Biochemist: The target is ribosomal silencing factor RsfS: MQGTQLVEFITEQLEDMKAKDIVVLDVAKLSPMADKIIVCTGTSSRHCRAVANSLLVEAKKAQMPPLGIEGLKEGGWVLLDMNEIIVHVMDQEHRDLFRLEQLWGGDSKHLNN

The starting antibody Fv, with heavy (HC) and light (LC) chains each numbered sequentially, is: VH: EVQLVQSGGGLVKPGGSLRLSCAASGITFSNSDLSWVRQAPGKGLEWVSVIYRRGNTYYADSVKGRFTISRDNSKNTLYLQMNSLRAEDTAVYYCARHNFVGLLLKAAAYWGQGTLVTVSS VL: DIQMTQSPSSLSASVGDRVTITCRASQSIGFVLNWYQQKPGKAPKLLIYAANMLESGVPSRFSGSGSETEFTLTISSLHPDDFATYYCQQSYNESVFTFGQGTKVEIK

Co-folded model of the target and the binder:
């Protein structure tokens, strides 16, 4: 599963777990790391962990285990590496502070060299 | 638990070649983003090259065309092939692993012990 | 390339002093700035990533602030272990990671 199909799979899992403010950013021409970034918000560190764990479990069931996961223990900002897609599950504090969608949204010059 | 162990340094004449190695343990090597960073004696840090887990490579202008970064995932080892060496390439070379996930987190969290390369006639 | 300029190049301070080091980028890098500590003969150690995120195991007396072109590393109360050279680094440009020239913090 890849491309649009993978985006739909991930966003469905995030929606099922009631993650808020789900944003999909196309970064294929902006970053060597991934094709897309998906950012969403949990209501607490506990909710962020639950969202991330659910995605982890469902991805494993679909035979697409994440290549890696970071921040799961702490919970306020969890990253899941789905290879071509990087998923960020953040509490509101981290979401507001870093504004990841501003970093990549619409300005390709800051990543092209 | 993460360890980056370097080897392959030494003394070489200008125009010569060396290959540096960096063996990793305690990480999933195949999904790591890895850099070489050098430090000339008494000078600051200078980034040299990066290889991303997807295979993309990038080089500092000072080494483009002379240095090649590569990896062997079966041996959990990062390499730097240095050709056409110059006196100004004399430095301690560090391998480094960037934080595991996320475009935001390209900070080098794990470092090798450093390997001295001396280019002198 | 994005140039990173640190100030001061060196400073002298006593244990207990508050120390501030600044780093300026030649263009906006958002918040994508990292701070490292290096002691003589040792590899660098990551202190702060993303301008203000403290790396695991780093004492809370270290803090980072700033965005865009101006960034600050602060040590609220110097410890003997903090006498070292500090480097900022931008990782905003994912194909060229530029370091500042370093700031040496020495005992007064």
């Amino acid at each position: 599963m890849q491309g649009t199909q993978l985006v739909e799979f991930i966003t469905e899992q995030l929606e099922d777990m009631k993650a808020k403010d789900i944003v999909v950013l196309d970064v294929a021409k902006l970053s060597p790391m991934a094709d897309k970034i998906i950012v969403c918000t949990g209501t607490s560190s506990r909710h962020c962990r639950a969202v991330a764990n659910s995605l982890l479990v469902e991805a494993k069931k679909a035979q697409m285990p994440p290549l890696g996961i970071e921040g799961l223990k702490e919970g306020g900002w969890v990253l899941l590496d789905m290879n071509e897609i990087i998923v960020h599950v953040m509490d509101q504090e981290h979401r507001d502070l870093f504004r990841l969608e501003q970093l990549w949204g619409g300005d390709s010059k800051h990543l092209n060299n | 638990e993460v360890q980056l162990v370097q080897s392959g340094g030494g003394l070489v004449k200008p125009g010569g070649s060396l290959r540096l190695s960096c063996a990793a343990s305690g990480i999933t090597f195949s999904n790591s983003d890895l850099s070489w960073v050098r430090q000339a004696p008494g000078k600051g840090l200078e980034w040299v090259s990066v290889i991303y887990r997807r295979g993309n490579t990038y080089y500092a202008d000072s080494v483009k065309g002379r240095f090649t970064i590569s990896r062997d995932n079966s041996k959990n080892t990062l390499y730097l092939q240095m050709n056409s060496l110059r006196a100004e390439d004399t430095a301690v070379y560090y391998c480094a692993r960037h934080n595991f996930v996320g475009l935001l987190l390209k900070a080098a969290a794990y470092w090798g012990q450093g390997t001295l390369v001396t280019v002198s006639s | 390339d994005i140039q990173m300029t640190q100030s001061p190049s060196s400073l002298s301070a006593s244990v207990g002093d508050r120390v501030t080091i600044t780093c300026r980028a030649s263009q906006s890098i958002g918040f994508v700035l990292n701070w490292y500590q290096q002691k003589p003969g040792k590899a660098p150690k990551l202190l702060i990533y993303a301008a203000n995120m403290l790396e695991s195991g780093v004492p809370s007396r270290f803090s980072g602030s700033g965005s865009e072109t101006e960034f600050t590393l602060t040590i609220s109360s110097l410890h003997p272990d903090d006498f070292a050279t500090y480097y900022c680094q931008q990782s905003y440009n994912e194909s060229v990671f530029t370091f500042g020239q370093g700031t040496k913090v020495e005992i007064k």

Structures and binding outcomes here are all computed, not measured.

Can HC p.Leu104Met + LC p.Asn52Val out-bind the starting design?

Structural biologist: Yes, it is predicted to, and becomes the working design. In CDR-H3, HC Leu104 contacts only target Leu100, whereas the longer methionine also reaches Leu103 and Trp104. In CDR-L2, valine settles against target Phe98, which asparagine merely grazes. Both plausibly suit this hydrophobic surface.

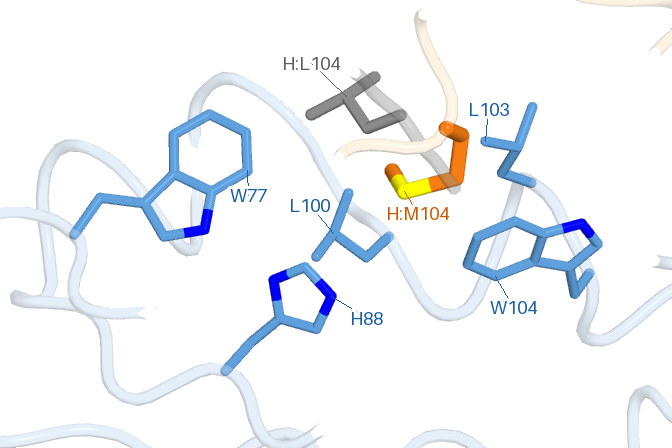
HC p.Leu104Met near target Leu100, Leu103 and Trp104, with the old side chain gray, the new orange and target residues blue. Only one of the repeated predictions is pictured each time, with dashes for its possible hydrogen bonds; the text goes by what most predictions agree on, which may be fewer bonds.

Biochemist: What does HC p.Arg54Gly + HC p.Phe100Asn do to binding?

Structural biologist: Predicted binding becomes much weaker. HC Arg54 in CDR-H2 normally forms a salt bridge with target Asp35, and HC Phe100 rests against target Glu70 and Asp81. Losing that charge and ring may both matter, but the mutant cannot be placed reliably.

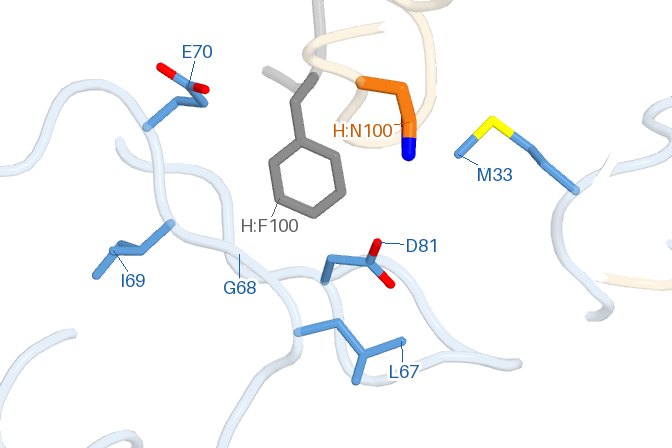
HC p.Phe100Asn near target Glu70 and Asp81.

Biochemist: Does HC p.Asn31Ser + LC p.Phe31Val sacrifice binding strength?

Structural biologist: Yes, in the prediction. The CDR-H1 serine gains hydrogen bonds to the target's Asp81 and Leu67 backbone, but the CDR-L1 valine loses phenylalanine's contacts with target Phe98 and Leu100. It may be too short.

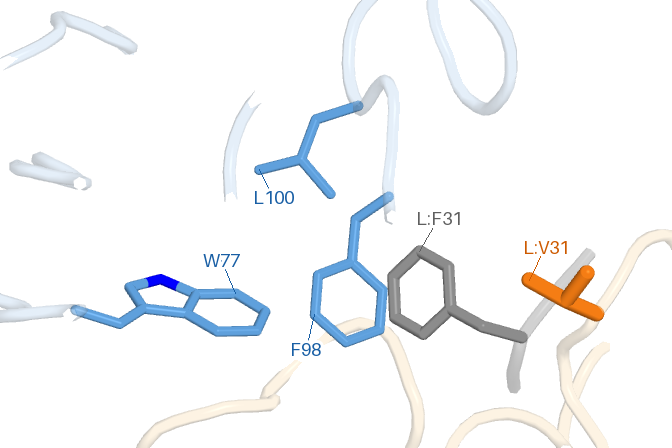
LC p.Phe31Val near target Phe98 and Leu100.

Biochemist: Is HC p.Tyr52Lys + LC p.Tyr92Asp harmful or helpful?

Structural biologist: Very harmful to predicted binding. HC Tyr52 covers target Pro32 and Met33, while LC Tyr92 in CDR-L3 lies against target Leu103 and hydrogen-bonds to Ser108 and Lys109. Charges probably replace these rings poorly, though the mutant's position is too uncertain to say.

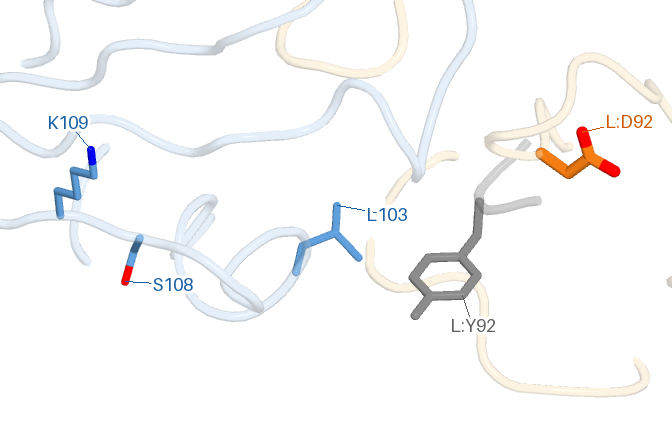
LC p.Tyr92Asp near target Leu103, Ser108 and Lys109.

Biochemist: Can HC p.Arg53Pro + LC p.Tyr92Leu beat the working design?

Structural biologist: No, it is predicted to fall short. Proline gives up arginine's salt bridge to target Asp81 and hydrogen bond to the Asn83 backbone. Leucine holds none of the tyrosine's contacts, so either loss could be responsible.

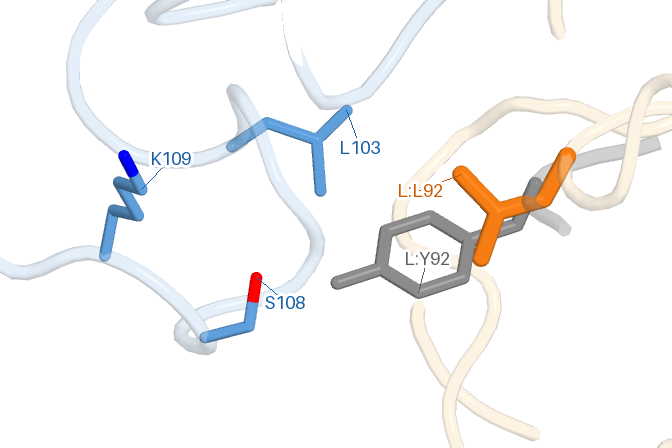
LC p.Tyr92Leu near target Leu103, Ser108 and Lys109.

Biochemist: How does HC p.Val101Ile + LC p.Gly30Phe affect binding?

Structural biologist: Predicted binding becomes stronger, and both substitutions are kept. In CDR-H3, isoleucine turns a glancing contact with target Glu70 into packing. In CDR-L1, where glycine offers no side chain, phenylalanine meets target Gln102, Leu103 and Ser108. Both probably fill unused space.

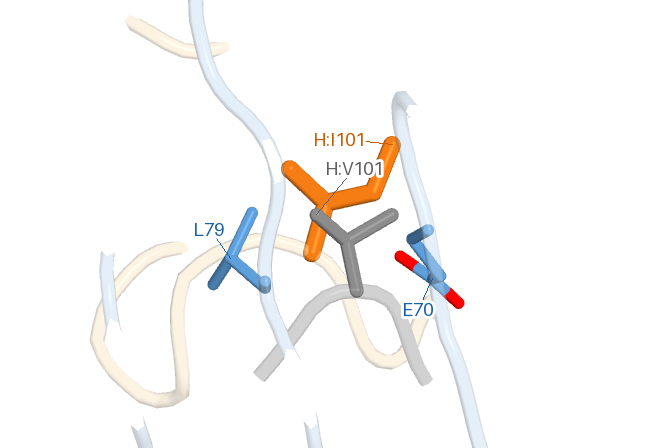
HC p.Val101Ile near target Glu70 and Leu79.

Biochemist: Does HC p.Tyr58Ile cost binding strength?

Structural biologist: Yes, modelled strength drops. This CDR-H2 tyrosine lies against target Pro32, and isoleucine loses that contact. Aromatic faces pack well on proline, so hydrophobicity alone seems insufficient.

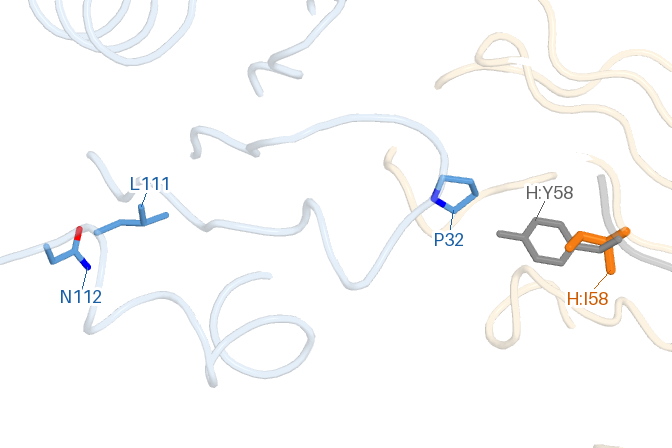
HC p.Tyr58Ile near target Pro32.

Biochemist: Does HC p.Tyr52Leu + LC p.Tyr92Trp help or harm the complex?

Structural biologist: It is predicted to harm it. Leucine still touches target Pro32 and Met33. Tryptophan keeps target Leu103 but loses the hydrogen bonds to Ser108 and Lys109, so a larger ring may not replace tyrosine.

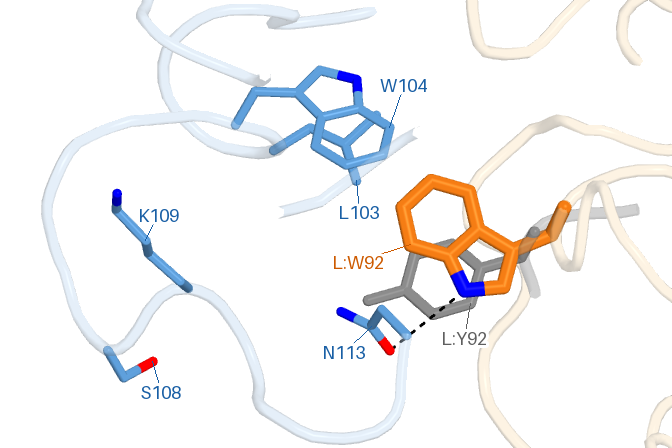
LC p.Tyr92Trp near target Leu103, Ser108 and Lys109.

Biochemist: Can HC p.Asn99Arg + LC p.Glu94Leu out-bind the working design?

Structural biologist: Yes, by prediction, and it takes over. In CDR-H3, arginine forms a salt bridge with target Glu70, where asparagine has no lasting contact. In CDR-L3, leucine gives up glutamate's bonds to target Ser31 and Lys109, but still packs against Ser31 and Pro32 and adds His110, including a backbone hydrogen bond. HC Tyr58 and LC Asp1 now reach target Leu111 and Asn112, respectively, suggesting that the target's tail settles differently.

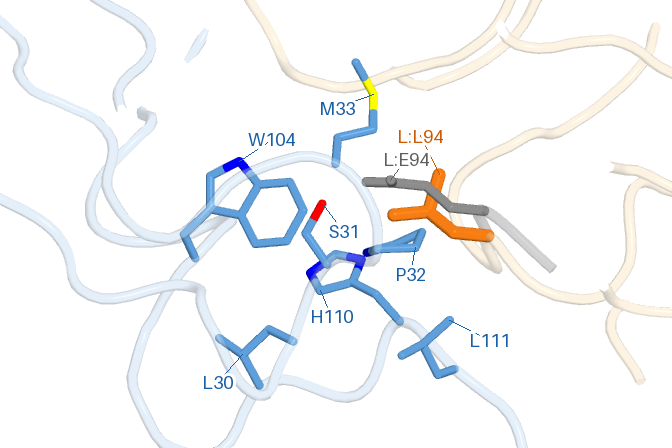
LC p.Glu94Leu near target Ser31, Pro32 and His110.

Biochemist: What follows from HC p.Tyr52Leu + LC p.Met53Trp?

Structural biologist: Much weaker predicted binding. Leucine again retains target Pro32 and Met33, while the CDR-L2 tryptophan keeps target Phe98 but trades Trp77 for His94. The contacts with target Leu111 and Asn112 disappear, perhaps because the fit shifts.

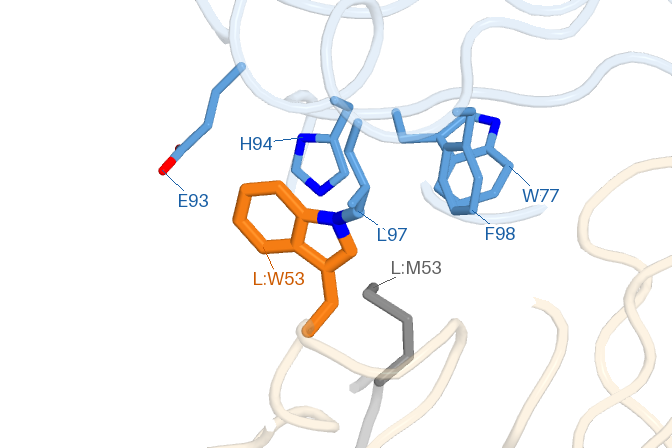
LC p.Met53Trp near target Trp77, His94 and Phe98.

Biochemist: Does HC p.Tyr52Val + HC p.Leu103Val sacrifice strength?

Structural biologist: Yes, a great deal in the model. HC Val52 still touches target Pro32 and Met33, while HC residue 103 in CDR-H3 switches from target Leu100 to Met33 and Ile86. Those same tail contacts go, but the contacts don't fully explain so large a drop.

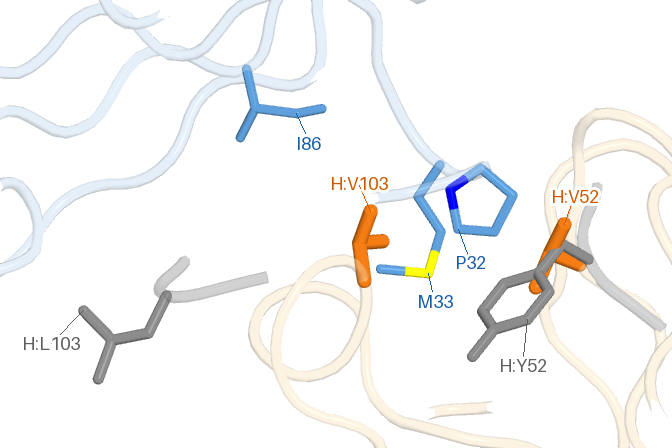
HC p.Tyr52Val + HC p.Leu103Val near target Pro32, Met33 and Ile86, with the old binder laid onto the new pose.

Biochemist: Is HC p.Tyr58Ile + LC p.Tyr92Thr helpful or harmful?

Structural biologist: The prediction is very harmful. Isoleucine loses target Pro32 and Leu111, and threonine loses target Leu103 and His110. The two tyrosines may help hold the tail in place.

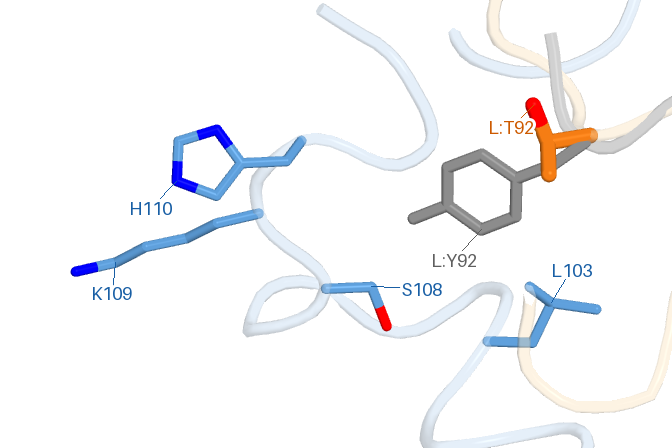
LC p.Tyr92Thr near target Leu103 and His110.

Biochemist: Can HC p.Arg99Lys + HC p.Lys106Leu outdo the working design?

Structural biologist: No, they roughly tie in predicted binding, so the working design stands. HC Lys99 only brushes target Glu70, losing the salt bridge, while HC Leu106, also in CDR-H3, keeps the contact with target Met33. Either both changes matter little or they offset each other.

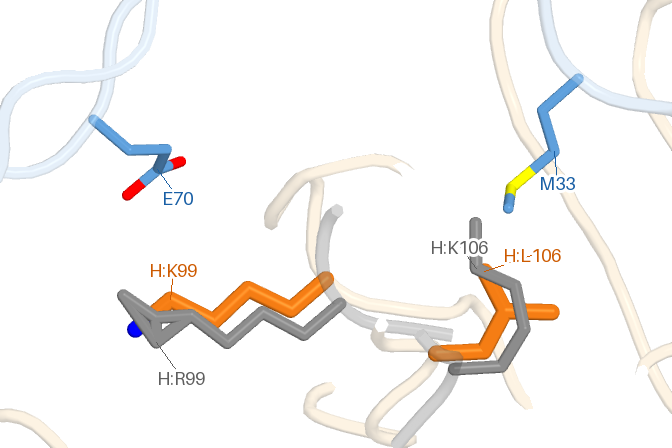
HC p.Arg99Lys + HC p.Lys106Leu near target Glu70 and Met33.

Biochemist: What consequence does HC p.Tyr52Glu have?

Structural biologist: Predicted binding becomes far weaker. Glutamate keeps target Met33 but loses Pro32, and HC Tyr58 loses target Pro32 and Leu111. This substitution isolates the position, and since lysine, leucine and valine also appear only in weaker mutants, this nonpolar patch probably prefers the ring.

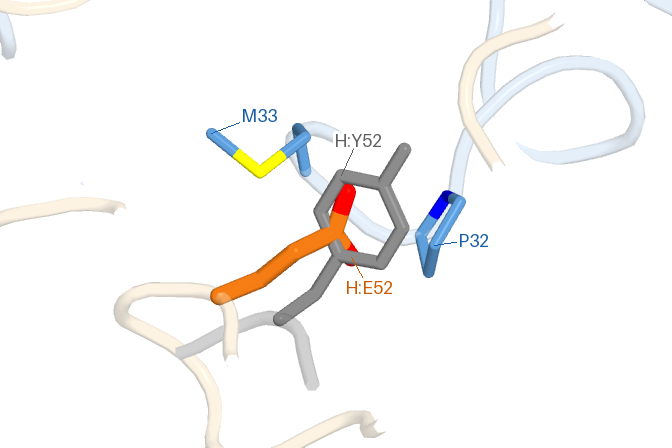
HC p.Tyr52Glu near target Pro32 and Met33.

Biochemist: Does LC p.Phe31Lys give up binding strength?

Structural biologist: No, predicted strength improves, and the substitution is kept. Phenylalanine contacts target Phe98 and Leu103, whereas lysine lies along Leu97 and Phe98. Its long chain may reach where valine cannot while leaving its charge in water, though the contacts alone don't explain the gain.

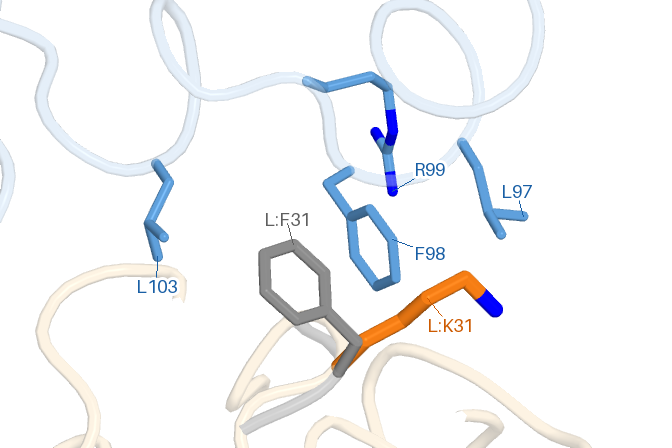
LC p.Phe31Lys near target Leu97, Phe98 and Leu103.

Biochemist: Which design is best overall?

Structural biologist: That last mutant, predicted to bind far better than the start, with a confidently modelled interface. It carries HC p.Asn99Arg + HC p.Val101Ile + HC p.Leu104Met + LC p.Gly30Phe + LC p.Phe31Lys + LC p.Asn52Val + LC p.Glu94Leu.

Its sequence is: VH: EVQLVQSGGGLVKPGGSLRLSCAASGITFSNSDLSWVRQAPGKGLEWVSVIYRRGNTYYADSVKGRFTISRDNSKNTLYLQMNSLRAEDTAVYYCARHRFIGLMLKAAAYWGQGTLVTVSS VL: DIQMTQSPSSLSASVGDRVTITCRASQSIFKVLNWYQQKPGKAPKLLIYAAVMLESGVPSRFSGSGSETEFTLTISSLHPDDFATYYCQQSYNLSVFTFGQGTKVEIK

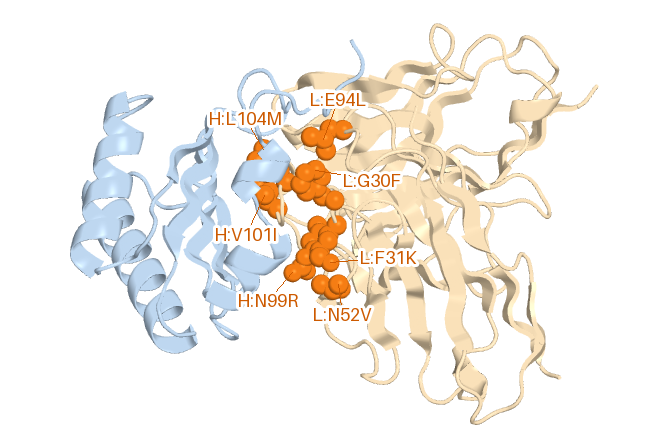
The final complex, with the target pale blue, the binder pale orange and side chains that differ from the start as orange spheres.

Biochemist: What does this target want from a binder?

Structural biologist: The predictions favor aromatic cover around target Pro32 and Met33, most clearly from HC Tyr52 and Tyr58. They favor arginines at HC 53, 54 and 99, facing target Asp81, Asp35 and Glu70, with HC Phe100 alongside, although none of these is tested alone.

The target's helical surface from Leu97 to Trp104 suits nonpolar packing from HC Met104 and LC Phe30, Val52 and Met53, plus a long side chain at LC 31. LC Tyr92 and Leu94 hold the tail at target His110.

The predictions argue against replacing those tyrosines with aliphatic or charged residues, stripping the CDR-H2 arginines, or assuming that a bulkier tryptophan will fit better.